A binder for this site on the thioredoxin domain of human thioredoxin-related transmembrane protein 1 faces a mixed chemical problem. Loops and short helices present a tryptophan, prolines and aliphatic side chains alongside charged residues and exposed backbone. Covering the nonpolar groups releases water, but polar groups buried with them need new hydrogen-bond partners.

Target sequence: RRSNVRVITDENWRELLEGDWMIEFYAPWCPACQNLQPEWESFAEWGEDLEVNIAKVDVTEQPGLSGRFIITALPTIYHCKDGEFRRYQGPRTKKDFINFISDKEW

Starting minibinder, 89 residues: GYEIIYQTIHKRGTEYLAVIATLDNGEAFKAIVPVRDPGNPSLAELEDYLRRLEAGLDEAVARGDDPARIEVLRIGIALLRRTIERARQ

In silico complex, binder last:
Amino acid sequence: RRSNVRVITDENWRELLEGDWMIEFYAPWCPACQNLQPEWESFAEWGEDLEVNIAKVDVTEQPGLSGRFIITALPTIYHCKDGEFRRYQGPRTKKDFINFISDKEW
Amino acid sequence: GYEIIYQTIHKRGTEYLAVIATLDNGEAFKAIVPVRDPGNPSLAELEDYLRRLEAGLDEAVARGDDPARIEVLRIGIALLRRTIERARQ
């Protein structure tokens, strides 16, 4: 089954500098990240309709990005619009992610 | 409660240590710092990273943040300081 979640790495992260993004920083062993995964995948199915790119970063494989964003808590979610990054601090459900984007709550 | 665990990460010839605390609610705190062969980033970049981690620790302490986050940051900072000292020699 194909995922709609874009994988961002230390090598391709500059893609985030243009456009509208919701980005999850996670680790595979993190239980809250594991619990978030189905919500994130379901949210990503709406990405085309919402005109937002949905992404994830595995901090255990991307130490550069982990350091660049000073990711110290997991999961951490950012919204990014044209290179302006802002931490998402709302509820971690598909409904709230979609409302955040559609209502432009940033 | 929490406990501190460690994970080694190797990327592009550089060894990192991830200092990790997992919480009862399944969330985690971590610091990932280079511990060996830090050829990229440069010494100046490592010193900037240290300054940013130290600022983050100061802020966490000032607001009374979760002790697990504070401990993870303190350990990561100590490790990074050792790496920087070795690089200066």

All structures and binding changes here are computed, not measured. Each trial mutates the parent, the best design so far, and is compared with it.

## Trial 1

Q: What does Q7M do in the binder's first strand?

A: Predicted binding is greatly reduced. Q7 hydrogen-bonds to target W29, and methionine is a poor partner for such a bond. However, the mutant cannot be placed reliably on the target, so the cause remains uncertain.

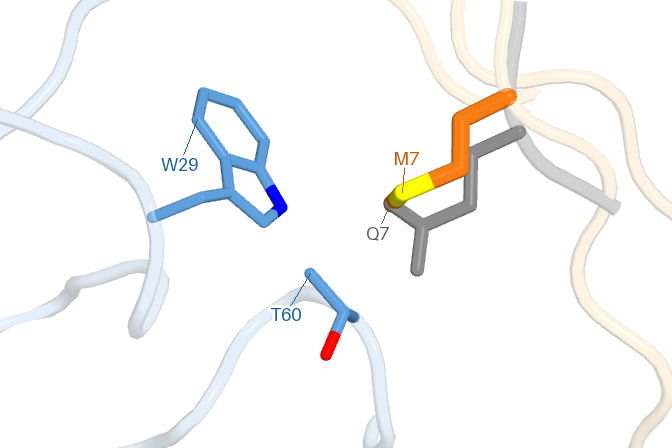
Q7M near target W29 and T60, with the old side chain gray, the new one orange and target residues blue. Only one of the repeated predictions is pictured each time, with dashes for its possible hydrogen bonds; the text goes by what most predictions agree on, which may be fewer bonds.

## Trial 2

Q: How does K30Y, in the third strand, fare?

A: It greatly improves predicted binding and becomes the parent. K30 lies against target V59, I71 and L74 and hydrogen-bonds to S66. Tyrosine gives up the S66 bond, contacts V59, T72 and L74, and keeps the bonds to the backbone of I71 and T72. These largely nonpolar surroundings probably suit an uncharged side chain better than lysine.

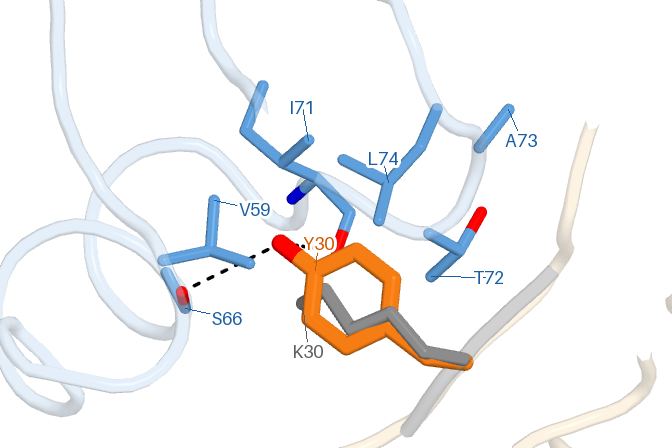
K30Y with target V59, S66, I71, T72, A73 and L74.

## Trial 3

Q: What follows from Y16K in the second strand?

A: Predicted binding is sharply reduced. Both side chains touch target P63, but an aromatic face probably covers the proline ring better. Binder K11 also trades salt bridges with target D10 and E11 for one with E61, so the added charge may disturb its neighbor.

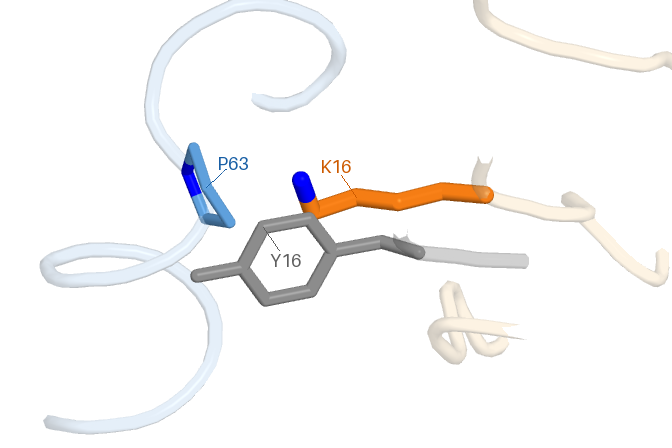
Y16K beside target P63.

## Trial 4

Q: What if K11D, in the first strand, is combined with Y30W?

A: Predicted binding is essentially unchanged, and the parent stays. D11 loses the lysine's salt bridges and puts a negative charge near target D10. W30 adds contacts with target W29, T60 and I71 and a hydrogen bond to S66. The mutations may offset each other, or each may matter little.

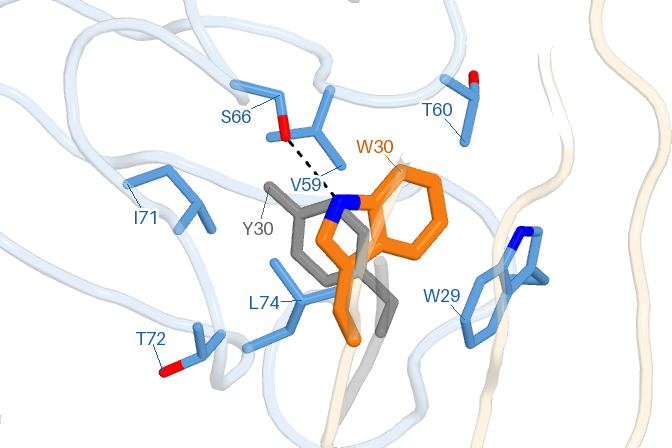
Y30W with target W29, V59, T60, S66, I71, T72 and L74.

## Trial 5

Q: How do Q7E and Y16V act together?

A: They reduce predicted binding severely. The parent's Q7 bonds to target W29, and its Y16 rests on target P63. The mutations add a charge and remove an aromatic ring, but no dependable bound structure emerges, and neither can be blamed alone.

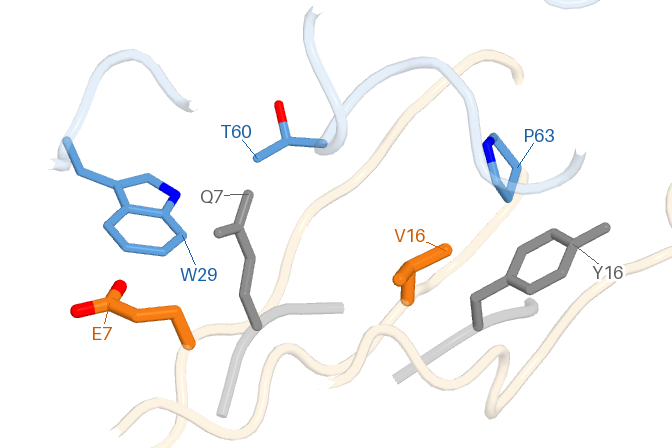
Q7E and Y16V near target W29, T60 and P63.

## Trial 6

Q: What comes of I5R in the first strand with F29Y in the third?

A: Predicted binding is slightly improved, and both are carried forward. R5 grazes target W29, where I5 has no lasting contact, and binder Y29 keeps the phenylalanine's contact with target A73. Binder T22 and L73 now reach target P31 and T72, respectively. The small gain cannot be assigned to either mutation.

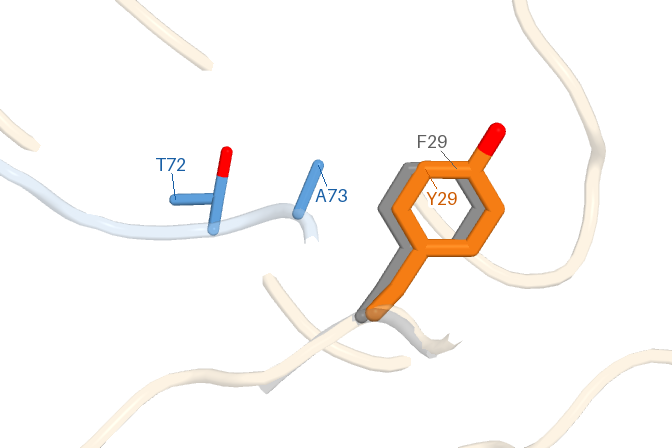
F29Y beside target T72 and A73.

## Trial 7

Q: What is the effect of A28M in the third strand?

A: A large reduction in predicted binding follows. A28 sits against target W29 while its backbone pairs with target L74. Methionine keeps both interactions and reaches target C30 and P31, but binder T22 loses P31 and binder K11 loses its salt bridge to target E11. Extra bulk here probably shifts the fit.

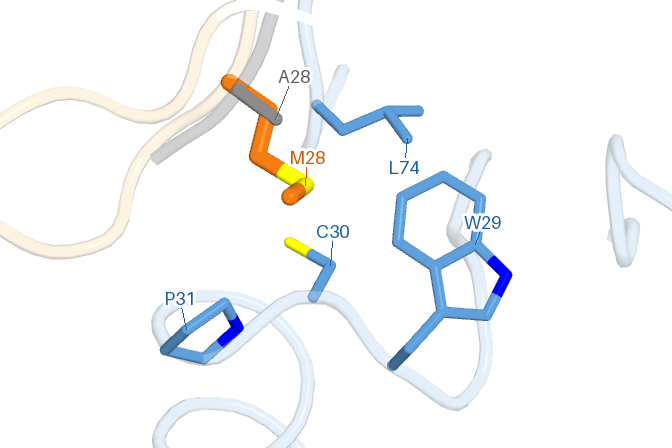
A28M with target W29, C30, P31 and L74.

## Trial 8

Q: What does G56V do in the first helix?

A: Predicted binding is greatly improved, giving a new parent. Glycine makes no steady contact, whereas valine meets target I70. Covering that hydrophobic side chain plausibly outweighs the loss of binder R52's bond to the target G67 backbone and binder T22's contact with P31. Replacing glycine may also steady the helix.

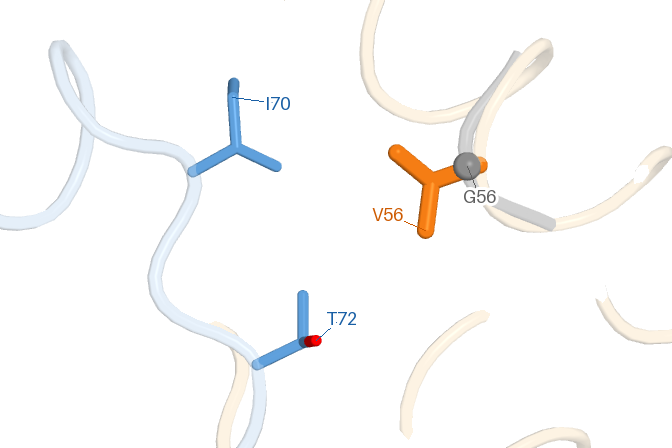
G56V near target I70 and T72.

## Trial 9

Q: How does P41E, in a binder loop, fare?

A: It leaves predicted binding about the same and is not kept. Neither residue engages the target consistently, and binder Y30's lost packing against target T72 has no evident cost.

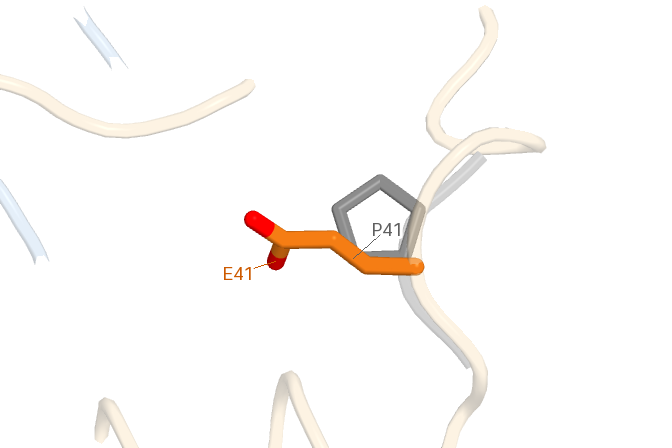
P41E, with no target residue close enough to draw.

## Trial 10

Q: What happens when Q7I accompanies R52H in the first helix?

A: Predicted binding is reduced. I7 touches target W29 without glutamine's hydrogen bond. H52 keeps contact with target I70 but loses arginine's bond to the backbone of target R68. Binder K11 also swaps its salt bridges from target D10 and E11 to E61. Either mutation could be responsible.

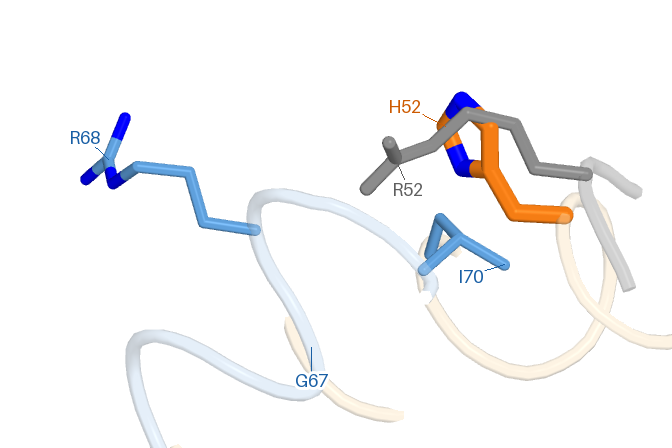
R52H with target G67, R68 and I70.

## Trial 11

Q: What does Y30I do in the third strand?

A: It improves predicted binding and joins the parent. Isoleucine gives up tyrosine's packing and hydrogen bond at target V59, gains I71, and retains W29, T72 and L74. Binder I32 now covers V59. A compact, wholly nonpolar side chain seems to fit this patch better.

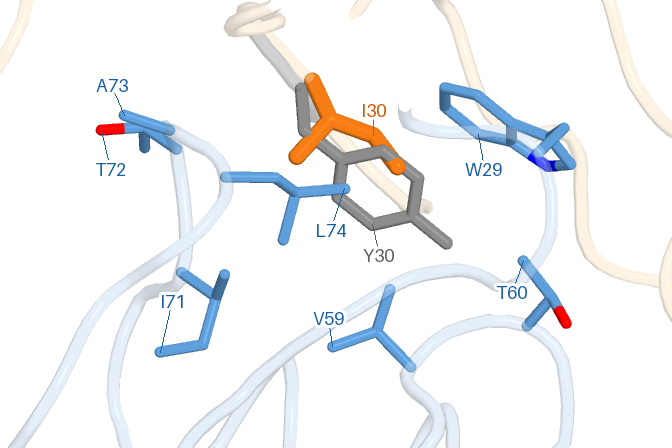
Y30I with target W29, V59, T60, I71, T72, A73 and L74.

## Trial 12

Q: How does the parent respond to Q7K?

A: Predicted binding is practically unchanged, so Q7 stays. Lysine lies against target W29, without glutamine's hydrogen bond to it or contact with target T60. Those interactions appear dispensable in this parent.

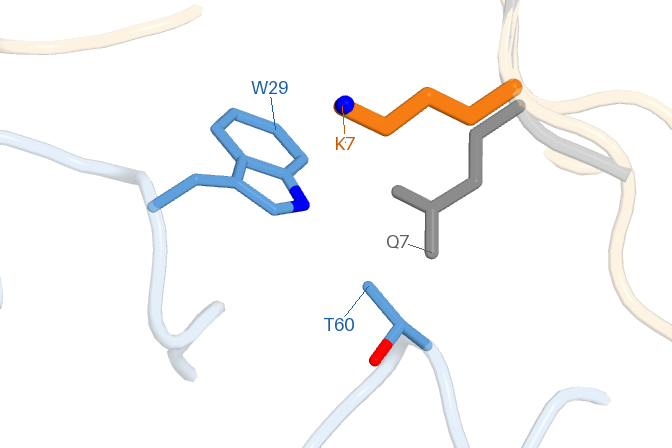
Q7K near target W29 and T60.

## Trial 13

Q: What follows from I32L in the third strand?

A: Predicted binding holds about level, and I32 remains. Leucine keeps the contact with target P63 but loses V59, suggesting some latitude in hydrophobic shape here.

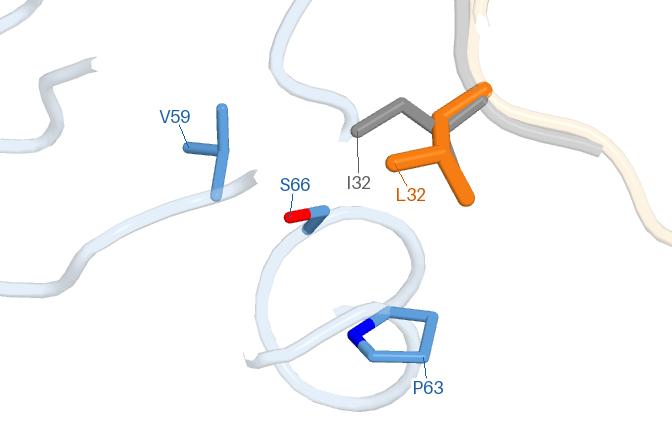
I32L with target V59, P63 and S66.

## Trial 14

Q: What does the charge reversal R51E do in the first helix?

A: Predicted binding is essentially unaffected, and the parent stands. Neither side chain holds a target contact, which probably explains the indifference to charge.

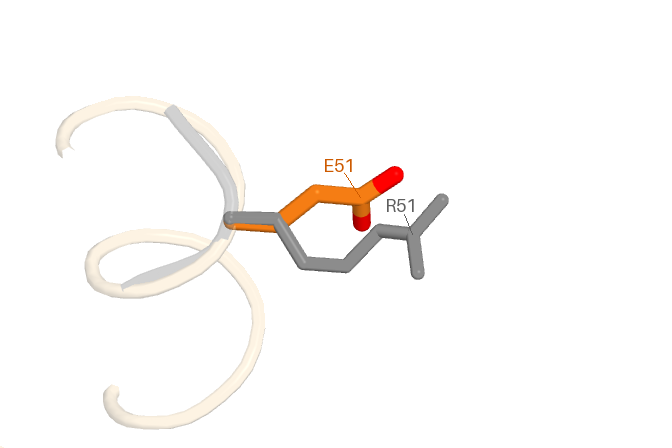
R51E, with no target residue near enough to show.

## Trial 15

Q: What comes of K11N together with I20Y in the second strand?

A: The pair leaves predicted binding roughly unchanged and is set aside. N11 loses the salt bridges to target D10 and E11 and the bond to Q62, while keeping E61 and P63. Y20 contacts target W29 as isoleucine does. The salt bridges may contribute little, unless tyrosine compensates.

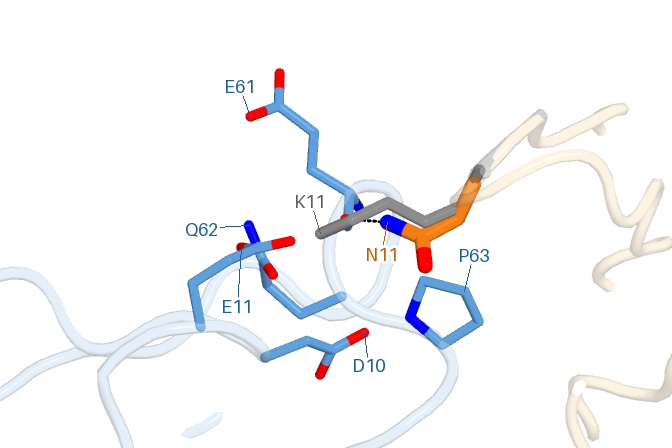
K11N with target D10, E11, E61, Q62 and P63.

## Trial 16

Q: How does Q7V fare?

A: Predicted binding is about unchanged, and Q7 is retained. Valine loses both target W29 and T60, so this parent evidently manages without glutamine's hydrogen bond. The contacts do not explain why Q7M costs so much in the starting design.

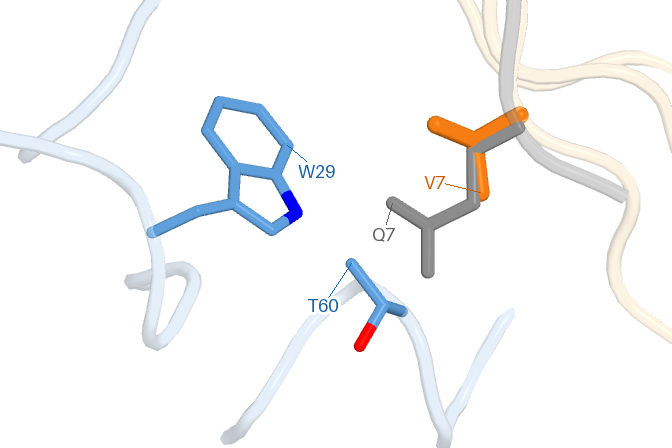
Q7V near target W29 and T60.

## Trial 17

Q: What is the effect of G26L in the third strand?

A: Predicted binding is greatly reduced. G26 forms a backbone hydrogen bond with target A32, while the mutant has no trustworthy bound arrangement. Leucine may block that close approach or disfavor a backbone shape that glycine allows.

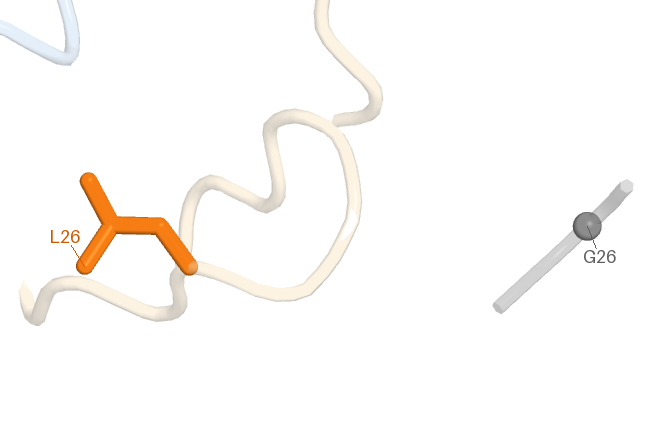
G26L, with the old binder laid onto the new pose and no target residue close enough to draw.

## Trial 18

Q: What do R5F and K11T do together in the first strand?

A: Predicted binding is much the same, and neither is kept. F5 loses arginine's contact with target W29, and T11 retains only target P63 among lysine's partners. Binder R12 gains a salt bridge to target D10, which may compensate.

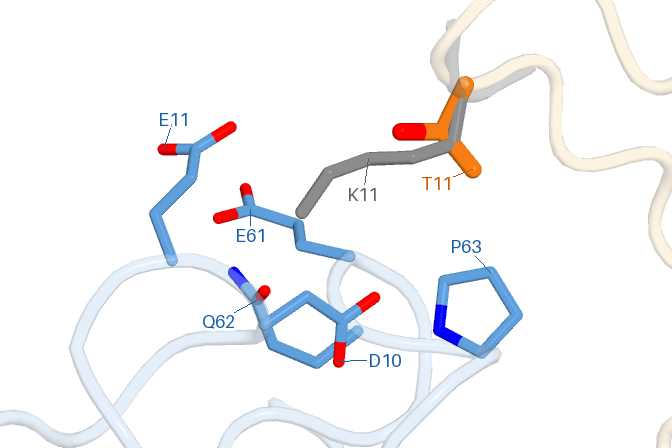
K11T with target D10, E11, E61, Q62 and P63.

## What this target wants

The best design carries I5R, F29Y, K30I (by way of tyrosine) and G56V. Its interface is modelled with confidence, and its predicted binding is greatly improved over the start.

Final sequence: GYEIRYQTIHKRGTEYLAVIATLDNGEAYIAIVPVRDPGNPSLAELEDYLRRLEAVLDEAVARGDDPARIEVLRIGIALLRRTIERARQ

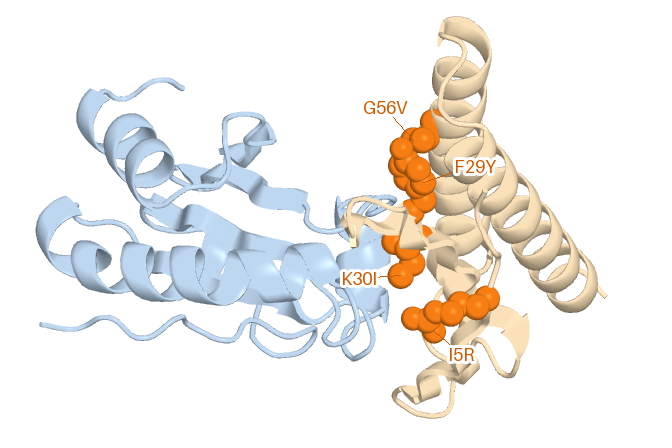
The final complex, with the target pale blue, the binder pale orange and side chains that differ from the start as orange spheres.

The predictions favor a strand whose backbone pairs with target A32, L74 and T72 through binder positions 26, 28 and 30. They favor glycine at 26, alanine at 28 and a hydrophobic side chain at 30, with isoleucine the best tried. Tyrosine suits binder position 16, against target P63. Valine suits position 56, near target I70, although that contact is not a steady feature of the final model, where binder Y49 and R52 cover I70.

Binder positions 32, 41 and 51 tolerate the mutations tried, as do 5, 11 and 20 in paired trials. Position 7 gives mixed results, so glutamine is the cautious choice. The predictions argue against bulk at binder positions 26 and 28, and against lysine at 16 or 30.